The binder, a nanobody, covers a surface of a post-transcriptional regulator from Bacillales (possibly one domain of it). The surface combines helical stretches with an acidic loop that also carries hydrophobic side chains. All structures and binding effects here are predictions drawn from modelled interfaces, with nothing measured.

Target sequence: MVTPEEQLEHYIISSKELLTIEDIKELEHFFNHREYEMAFEGLIIELTNIDKYPNNFSFSHWKSLGKHFKLDKETVFDEYIWEKFMKWGKSYL

Starting nanobody: DVQLVESGGGLVQPGGSLRLSCAASESTFSIYSFAWYRQGPGEQRELVAVISTRGKTYYADSVKGRFTISRDNAKNMVYLLMSNLRPEDTAVYYCNRVFFSPWGQGTQVTVSS

Predicted starting complex, target first:
């Protein structure tokens, strides 16, 4: 079974074509230091800012992972990110 | 274009204290989260502390209990109070809006006897 951390890694990789090299390096920094909640929050901040979706995007799977990493509760970077994420994900197709 | 200017660095003895300042010229300062980062000689830049728009804070384990991040929205200022400094804290310290590309020049902190 794929772990939540493995799912997050796949999501970062699938977003590399959409984000700048510097954005990806910062996400990987948090990931490699096991700051997974910060890495996921950062990824969502960047994707919602550009209003783009990775090719393998599945809102239901991304939402489930977001709840696992507490994006709907206490966040570090953007206290409104869950609302932004929900709006952005619901707009997909 | 966001302009962030770090200051307050210097030479300090182990166990000492220092307060870094970050001045922002951005008119929407209050809607952003800010962070302090540091980069030691030959090392990658690492996150030190974050402060959210509502004042919630996060600290890297290496600085917990010794460093305090704060903000003054009226003055568009972010601060990092560093206490009980050690040689390992020697680095150039950068302030930035989180997930924002342009970096300032930073401010050098050197902890040495």
């Amino acid at each position: 079974m794929v772990t939540p951390e493995e799912q997050l890694e796949h999501y970062i990789i699938s977003s590399k074509e959409l984000l700048t090299i510097e954005d990806i390096k910062e996400l990987e920094h948090f990931f490699n230091h096991r700051e997974y909640e910060m890495a996921f929050e950062g990824l969502i901040i960047e994707l919602t800012n550009i209003d783009k979706y990775p090719n393998n995007f599945s809102f239901s799977h991304w939402k489930s992972l977001g709840k696992h990493f507490k994006l709907d509760k206490e966040t570090v970077f953007d206290e409104y990110i869950w609302e932004k994420f929900m709006k952005w994900g619901k707009s997909y197709l | 274009d966001v302009q962030l200017v770090e200051s307050g660095g210097g030479l300090v003895q182990p166990g000492g204290s220092l307060r870094l300042s970050c001045a922002a010229s951005e008119s929407t300062f209050s809607i952003y989260s800010f962070a302090w980062y540091r980069q030691g000689p030959g090392e990658q830049r690492e996150l030190v502390a974050v402060i959210s728009t509502r004042g919630k804070t996060y600290y890297a384990d290496s600085v917990k209990g010794r460093f305090t991040i704060s903000r003054d929205n009226a003055k568009n200022m972010v601060y990092l109070l560093m206490s009980n400094l050690r040689p390992e804290d020697t680095a150039v310290y950068y302030c930035n809006r989180v997930f924002f590309s342009p970096w300032g020049q930073g401010t050098q902190v050197t902890v040495s006897s």

Numbering runs sequentially along each chain, without an antibody scheme. Every substitution is in the binder, and each mutant is compared with the baseline, the best design up to that point.

## Mutant 1: S33Y

Q: Assume S33Y were introduced in CDR1. Is binding predicted to drop?

A: Yes, it is predicted to drop. Binder S33 rests against target F77 and hydrogen-bonds to its backbone. With tyrosine, the complex cannot be modelled reliably. A large ring probably lacks room so close to the target's main chain.

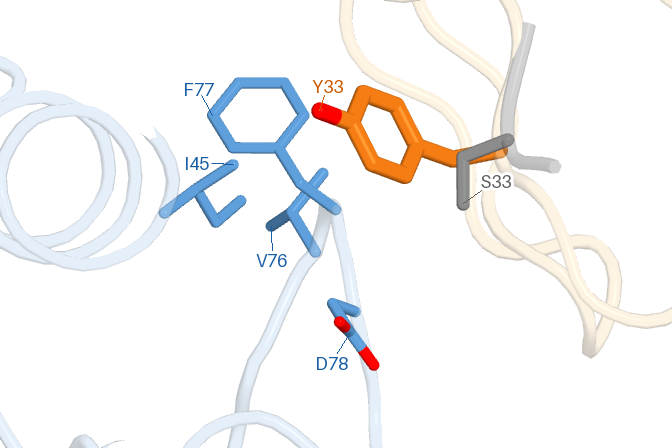
S33Y near target V76, F77 and D78, with the old side chain gray, the new one orange and target residues blue. Throughout, dashed lines are the polar contacts of just the one model drawn; the text goes by what most predictions agree on, which may be fewer bonds.

## Mutant 2: V98Y

Q: What's the predicted effect of V98Y, in CDR3?

A: Negative, and strongly so. Binder V98 also makes hydrophobic contact with target F77. Tyrosine again leaves no dependable binding arrangement, suggesting that space around F77 is tight on this side too.

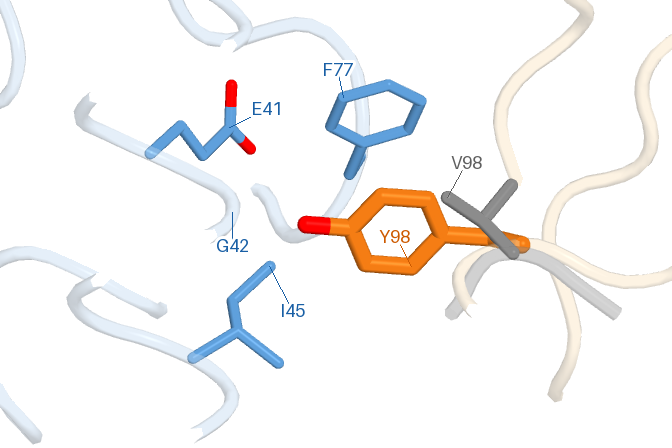
V98Y with target G42, I45 and F77.

## Mutant 3: K56M

Q: Would you expect K56M, in CDR2, to push affinity up or down?

A: Down, by prediction. Binder K56 only grazes target E74, and the methionine mutant's placement is uncertain. A positive charge may help near this acidic surface, but so faint a contact does not explain the loss.

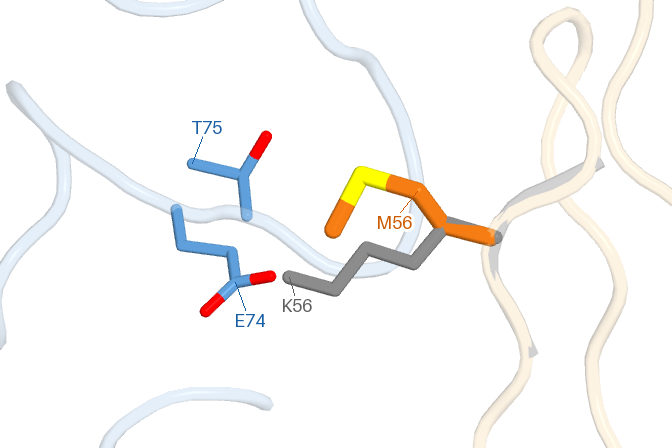
K56M laid onto the earlier design's pose, with target E74 and T75.

## Mutant 4: S33A

Q: Predicted gain, loss or no change from S33A?

A: Gain. Serine's hydrogen bond to the target F77 backbone gives way to one between the two main chains, and alanine still touches F77. Binder I31 adds a backbone pairing with target E79. The smaller side chain seems to let CDR1 settle along the target loop. S33A enters the baseline.

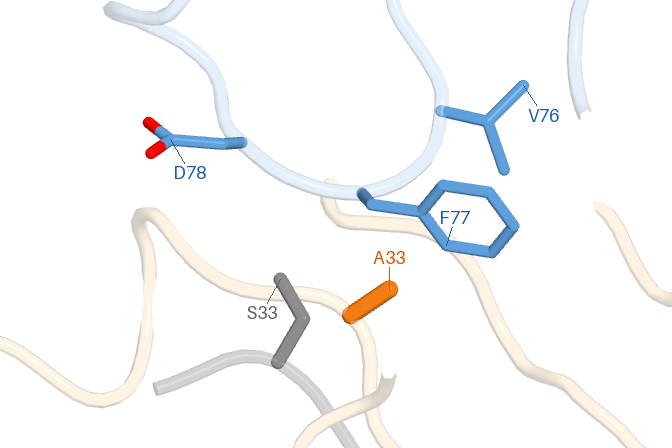
S33A beside target V76, F77 and D78.

## Mutant 5: Y58I

Q: What is your best estimate: does Y58I, in CDR2, strengthen, weaken or preserve binding?

A: Weakens, by this estimate. Binder Y58 hydrogen-bonds to target H29 and lies against target E35 and M38. Isoleucine keeps M38 and reaches target V76, but has no polar group to offer H29. Extra hydrophobic contact apparently does not make up for that.

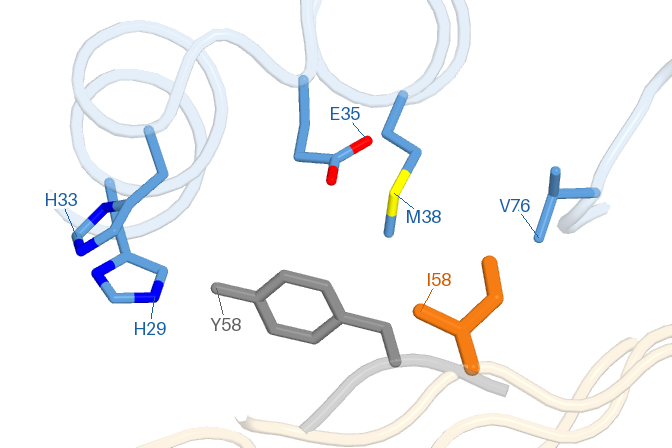
Y58I among target H29, E35, M38 and V76.

## Mutant 6: T28D+I31G+S52T+T53L

Q: Suppose T28D+I31G+S52T+T53L were introduced across CDR1 and CDR2. Is binding predicted to fall?

A: No, it's predicted to rise. Binder T53 only brushes target V76 and F77, whereas L53 nestles against both and E79, pairing its backbone with V76. Binder T52 keeps serine's contact with V76.

In CDR1, G31 retains the backbone bond to target E79 but gives up isoleucine's contact with target Y80. Binder Y32 now meets Y80, and D28 hydrogen-bonds to it from a previously idle position, despite lying near the like charge of E79. Elsewhere, binder F99 gains a backbone hydrogen bond to target N49, and binder R97 approaches the similarly positive target K84. No single substitution can take the credit, and all four are carried forward.

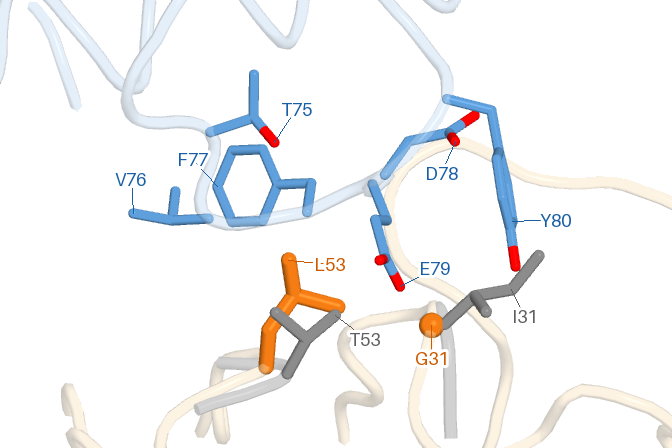
T53L and I31G along target V76, F77, E79 and Y80.

## Mutant 7: Y32T

Q: What is the computed effect of Y32T, in CDR1?

A: Negative, by a wide margin. Binder Y32 lies against target D78 and Y80, while threonine holds no lasting contact. Binder D28 also loses Y80, and G31 loses its backbone bond to target E79. The tyrosine ring appears to brace the surrounding loop, and a new salt bridge from binder R45 to target E22 does not compensate.

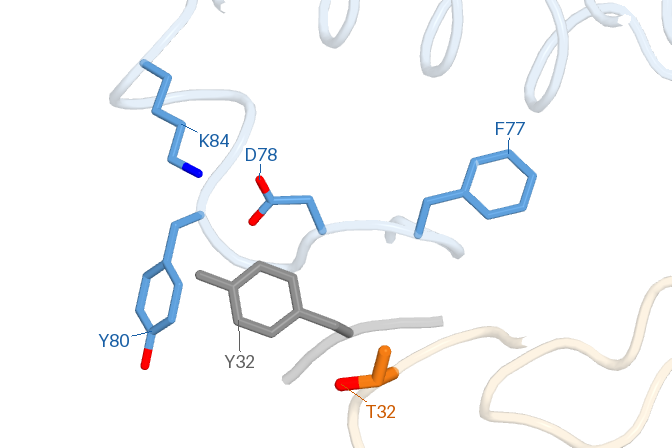
Y32T near target D78, Y80 and K84.

## Mutant 8: V98P

Q: In your opinion, does V98P move predicted affinity up or down?

A: Up. Proline touches target F77 as valine does, while binder R45 gains a salt bridge to target E22 and binder L53 extends to target D78. The local contact changes little, so the benefit may come from a compact ring that stiffens CDR3. V98P joins the baseline.

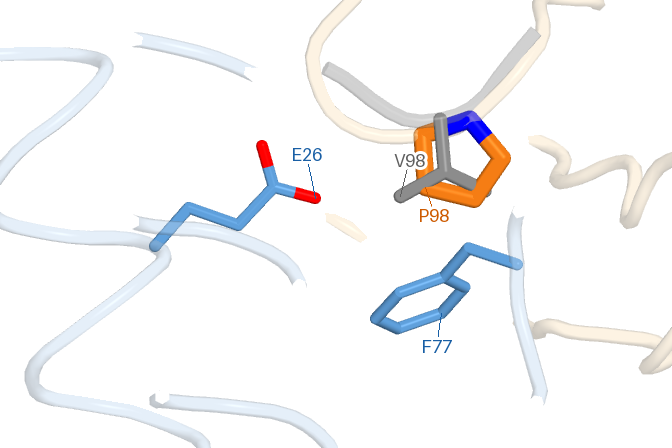
V98P with target E26 and F77.

## Mutant 9: G31N+Y32F+A33P+Y58F

Q: Is gain, loss or no change expected from G31N+Y32F+A33P+Y58F?

A: A large predicted loss. The binder shifts, and its positions 31 and 32 lose hold of the target. Binder P33 still touches target F77, but proline has no backbone NH to donate, and the main-chain bond disappears. Binder F58, lacking a hydroxyl, leaves target H29 and F30 for M38 and V76. Any of these changes could contribute.

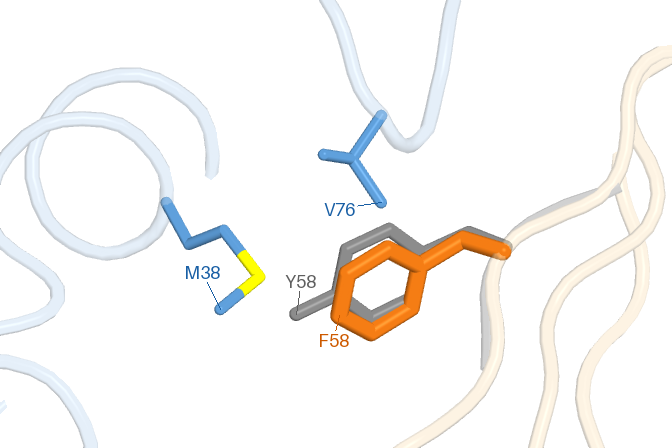
Y58F with target M38 and V76, the old binder laid onto the new pose.

## Mutant 10: F99V

Q: Could you estimate whether F99V, in CDR3, strengthens, weakens or preserves binding?

A: It is predicted to weaken it. Binder F99 sits among target E26, L27, F30, G42, I45, E46 and F77. Valine gains a backbone hydrogen bond to E26 but misses L27, F30 and F77. It seems too small to fill this pocket and reach its hydrophobic lining.

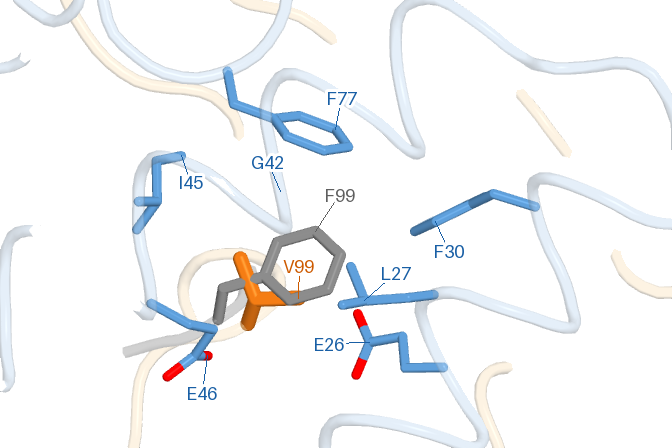
F99V among target E26, L27, F30, G42, I45, E46 and F77.

## Mutant 11: G31L+Y32K+L53I+R97G

Q: Assume G31L+Y32K+L53I+R97G were introduced, spanning all three CDRs. Is binding predicted to drop?

A: Yes, it's predicted to drop. Binder I53 reproduces leucine's contacts, and L31 keeps the backbone bond to target E79 while adding contact with E79 and Y80. R97G removes a positive charge near target K84, but Y32K puts another there and gives up the ring's contacts with target D78 and Y80. Binder D28 loses Y80 too. New salt bridges from binder R54 and K56 are not enough. Y32K is a plausible cause, though it is not isolated here.

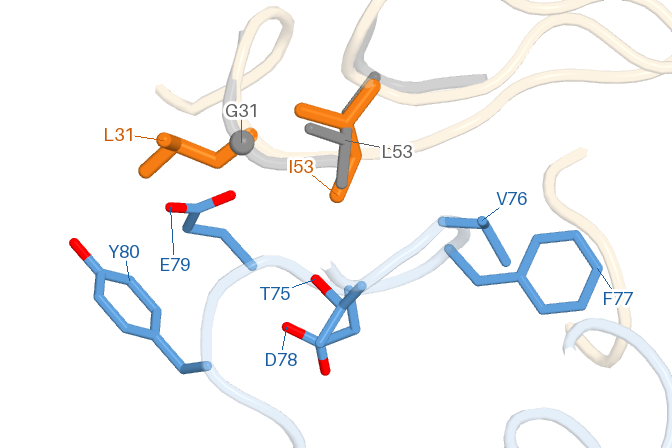
L53I and G31L along target V76, F77, E79 and Y80.

## Mutant 12: F99L

Q: What's the modelled effect of F99L?

A: Negative. Leucine reaches target L27, which valine misses, and adds target D23, but it loses target F30, I45 and F77. Binder R45's salt bridge also goes. Both aliphatic replacements forfeit F30 and F77, suggesting that the pocket favors an aromatic ring able to span them.

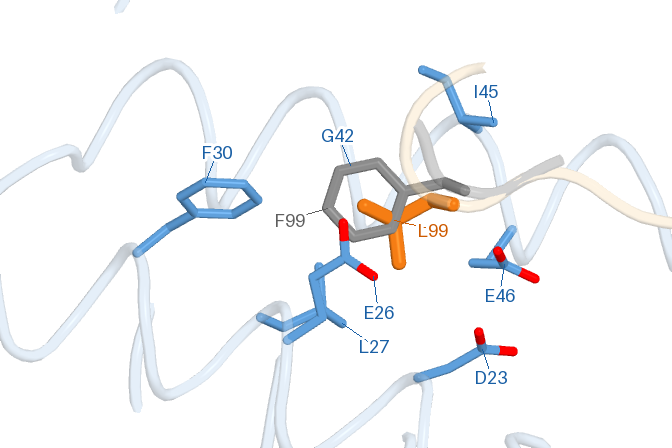
F99L among target D23, L27, F30 and I45.

## Mutant 13: L53R

Q: I'd welcome your opinion: does L53R push predicted affinity up or down?

A: Down. Arginine forms a salt bridge with target E79 and hydrogen bonds with target T75, but loses leucine's side-chain contact and backbone pairing with target V76. That close fit appears to be worth more than polar contacts for which water can compete.

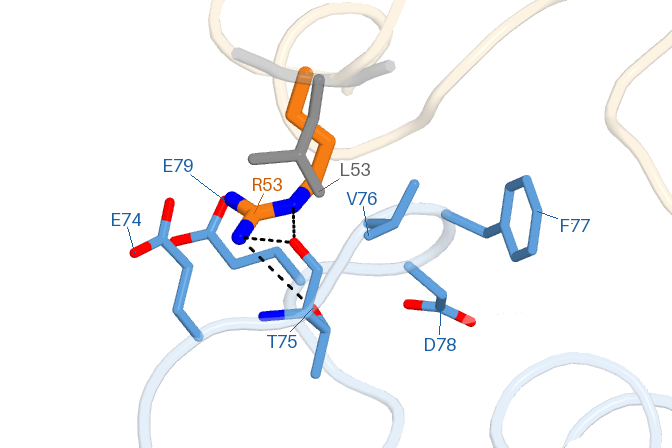
L53R beside target T75, V76, F77 and E79.

## Mutant 14: Y32N

Q: Computed gain, loss or no change from Y32N?

A: Loss. Asparagine only skims target F77, leaving the tyrosine's partners, target D78 and Y80. Binder D28 again releases Y80, and a new contact between binder F100 and target I45 does not offset this. Like threonine, asparagine is probably too short to replace the ring.

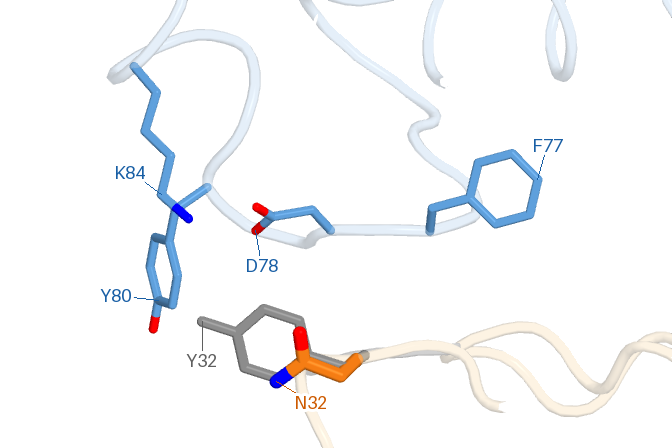
Y32N near target F77, D78 and Y80.

## Mutant 15: Y58H

Q: By your best estimate, does Y58H strengthen, weaken or preserve binding?

A: Strengthens, by this estimate. Histidine keeps tyrosine's hydrogen bond to target H29 and its contacts with H29 and F30, while adding target H33 and M38. Nearby, binder K56 gains a salt bridge to target E35 and touches M38. Binder F99 reaches target D23, though R45 loses its salt bridge. A smaller ring that can still hydrogen-bond seems to fit this helical patch better. Y58H enters the baseline.

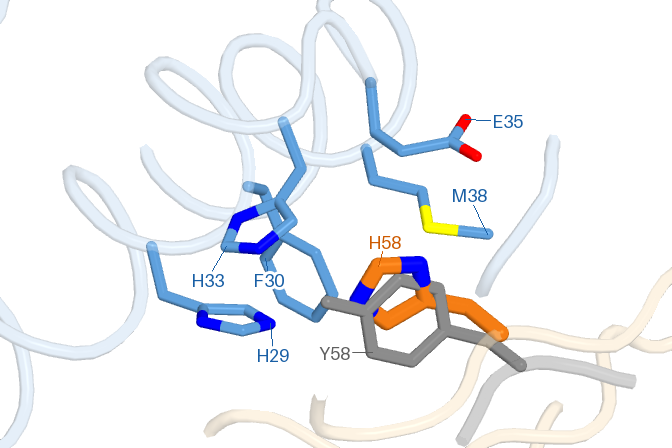
Y58H among target H29, F30, H33, E35 and M38.

## Mutant 16: S30T+L53F+R54Y+F99L

Q: If S30T+L53F+R54Y+F99L were introduced, would binding be predicted to drop?

A: Yes, a steep drop is predicted. The binder is repositioned. Its residues 53 and 54 leave the target's E74–E79 loop for the helix around K25, E26 and H29, while L99 abandons the pocket for target V76. Binder position 30 has no stable contact either way. F99L is unfavorable alone, but the added CDR2 rings may contribute as well.

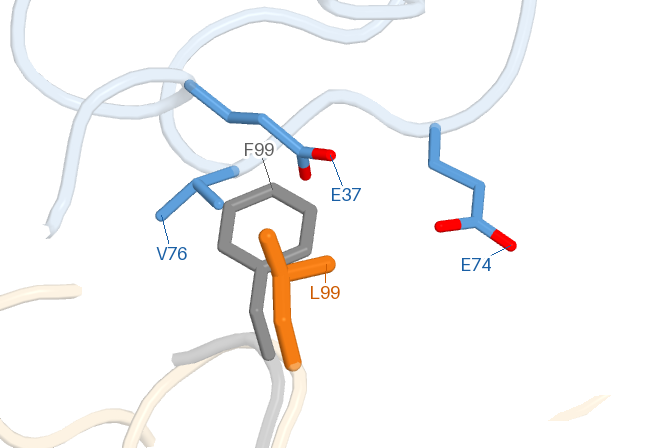
F99L with target E37, E74 and V76, the old binder laid onto the new pose.

## Mutant 17: D28S+Y32D+F34W+L53A

Q: What effect is predicted for D28S+Y32D+F34W+L53A?

A: Negative, heavily so. Binder S28 and D32 lose the contacts around target Y80, and A53 hardly reaches target E79. The binder moves, and its backbone bonds to target V76, F77 and E79 vanish. Binder position 34 has no lasting target contact before or after. Shrinking several side chains that hold the loop probably explains much of this, though their shares cannot be separated.

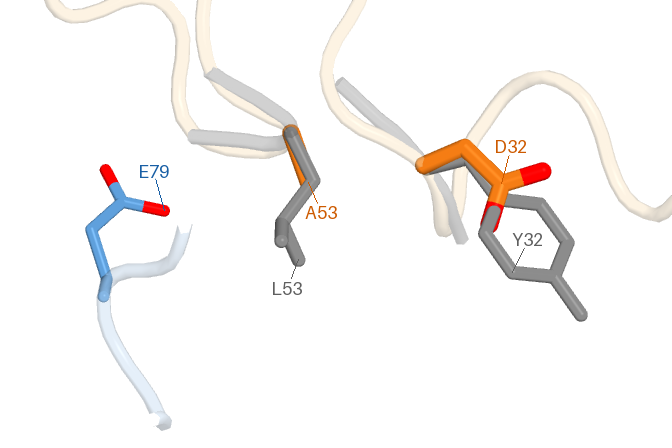
L53A and Y32D with target E79, the old binder laid onto the new pose.

## Mutant 18: A33F

Q: Do you expect A33F to push affinity up or down?

A: Far down, by prediction. Phenylalanine touches target I45, F77 and D78, but alanine's backbone bond to F77 is lost as the binder shifts. Binder G31 and D28 also release target E79 and Y80. As with tyrosine here, bulk probably keeps the two main chains apart.

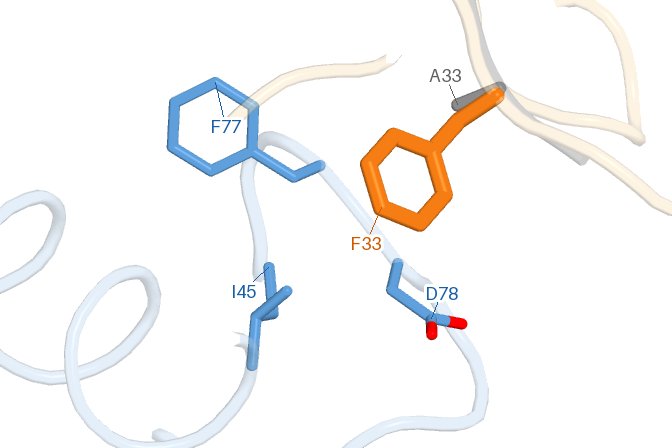
A33F with target I45, F77 and D78, the old binder laid onto the new pose.

## What the target favors

The best design is mutant 15, which carries T28D+I31G+S33A+S52T+T53L+Y58H+V98P. Its interface is modelled with confidence, and it is predicted to bind far better than the starting nanobody.

Final sequence: DVQLVESGGGLVQPGGSLRLSCAASESDFSGYAFAWYRQGPGEQRELVAVITLRGKTHYADSVKGRFTISRDNAKNMVYLLMSNLRPEDTAVYYCNRPFFSPWGQGTQVTVSS

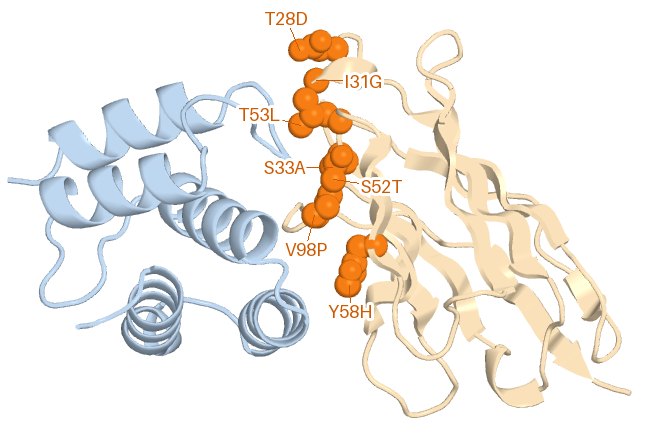
The whole final complex, with the target pale blue, the binder pale orange and side chains that differ from the start as orange spheres.

The predictions favor a binder that lies closely along the target's V76–Y80 loop, with binder positions 53, 33 and 31 pairing their backbones with target V76, F77 and E79, respectively. Around F77 they favor compact side chains: alanine at binder position 33 and proline at 98. Leucine suits position 53, and tyrosine at 32 covers target D78 and Y80, apparently helping binder D28 stay in place.

On the helical side, they favor phenylalanine at binder position 99, reaching target L27, F30 and F77. Position 58 does best with a ring that can hydrogen-bond to target H29, histidine above all, and lysine is worth keeping at 56, near target E35.

They disfavor large aromatics at binder positions 33 and 98, short polar residues at 32, and aliphatic replacements at 58 or 99. Although the surface is acidic, new salt bridges are not predicted to repay the loss of close hydrophobic and backbone contacts.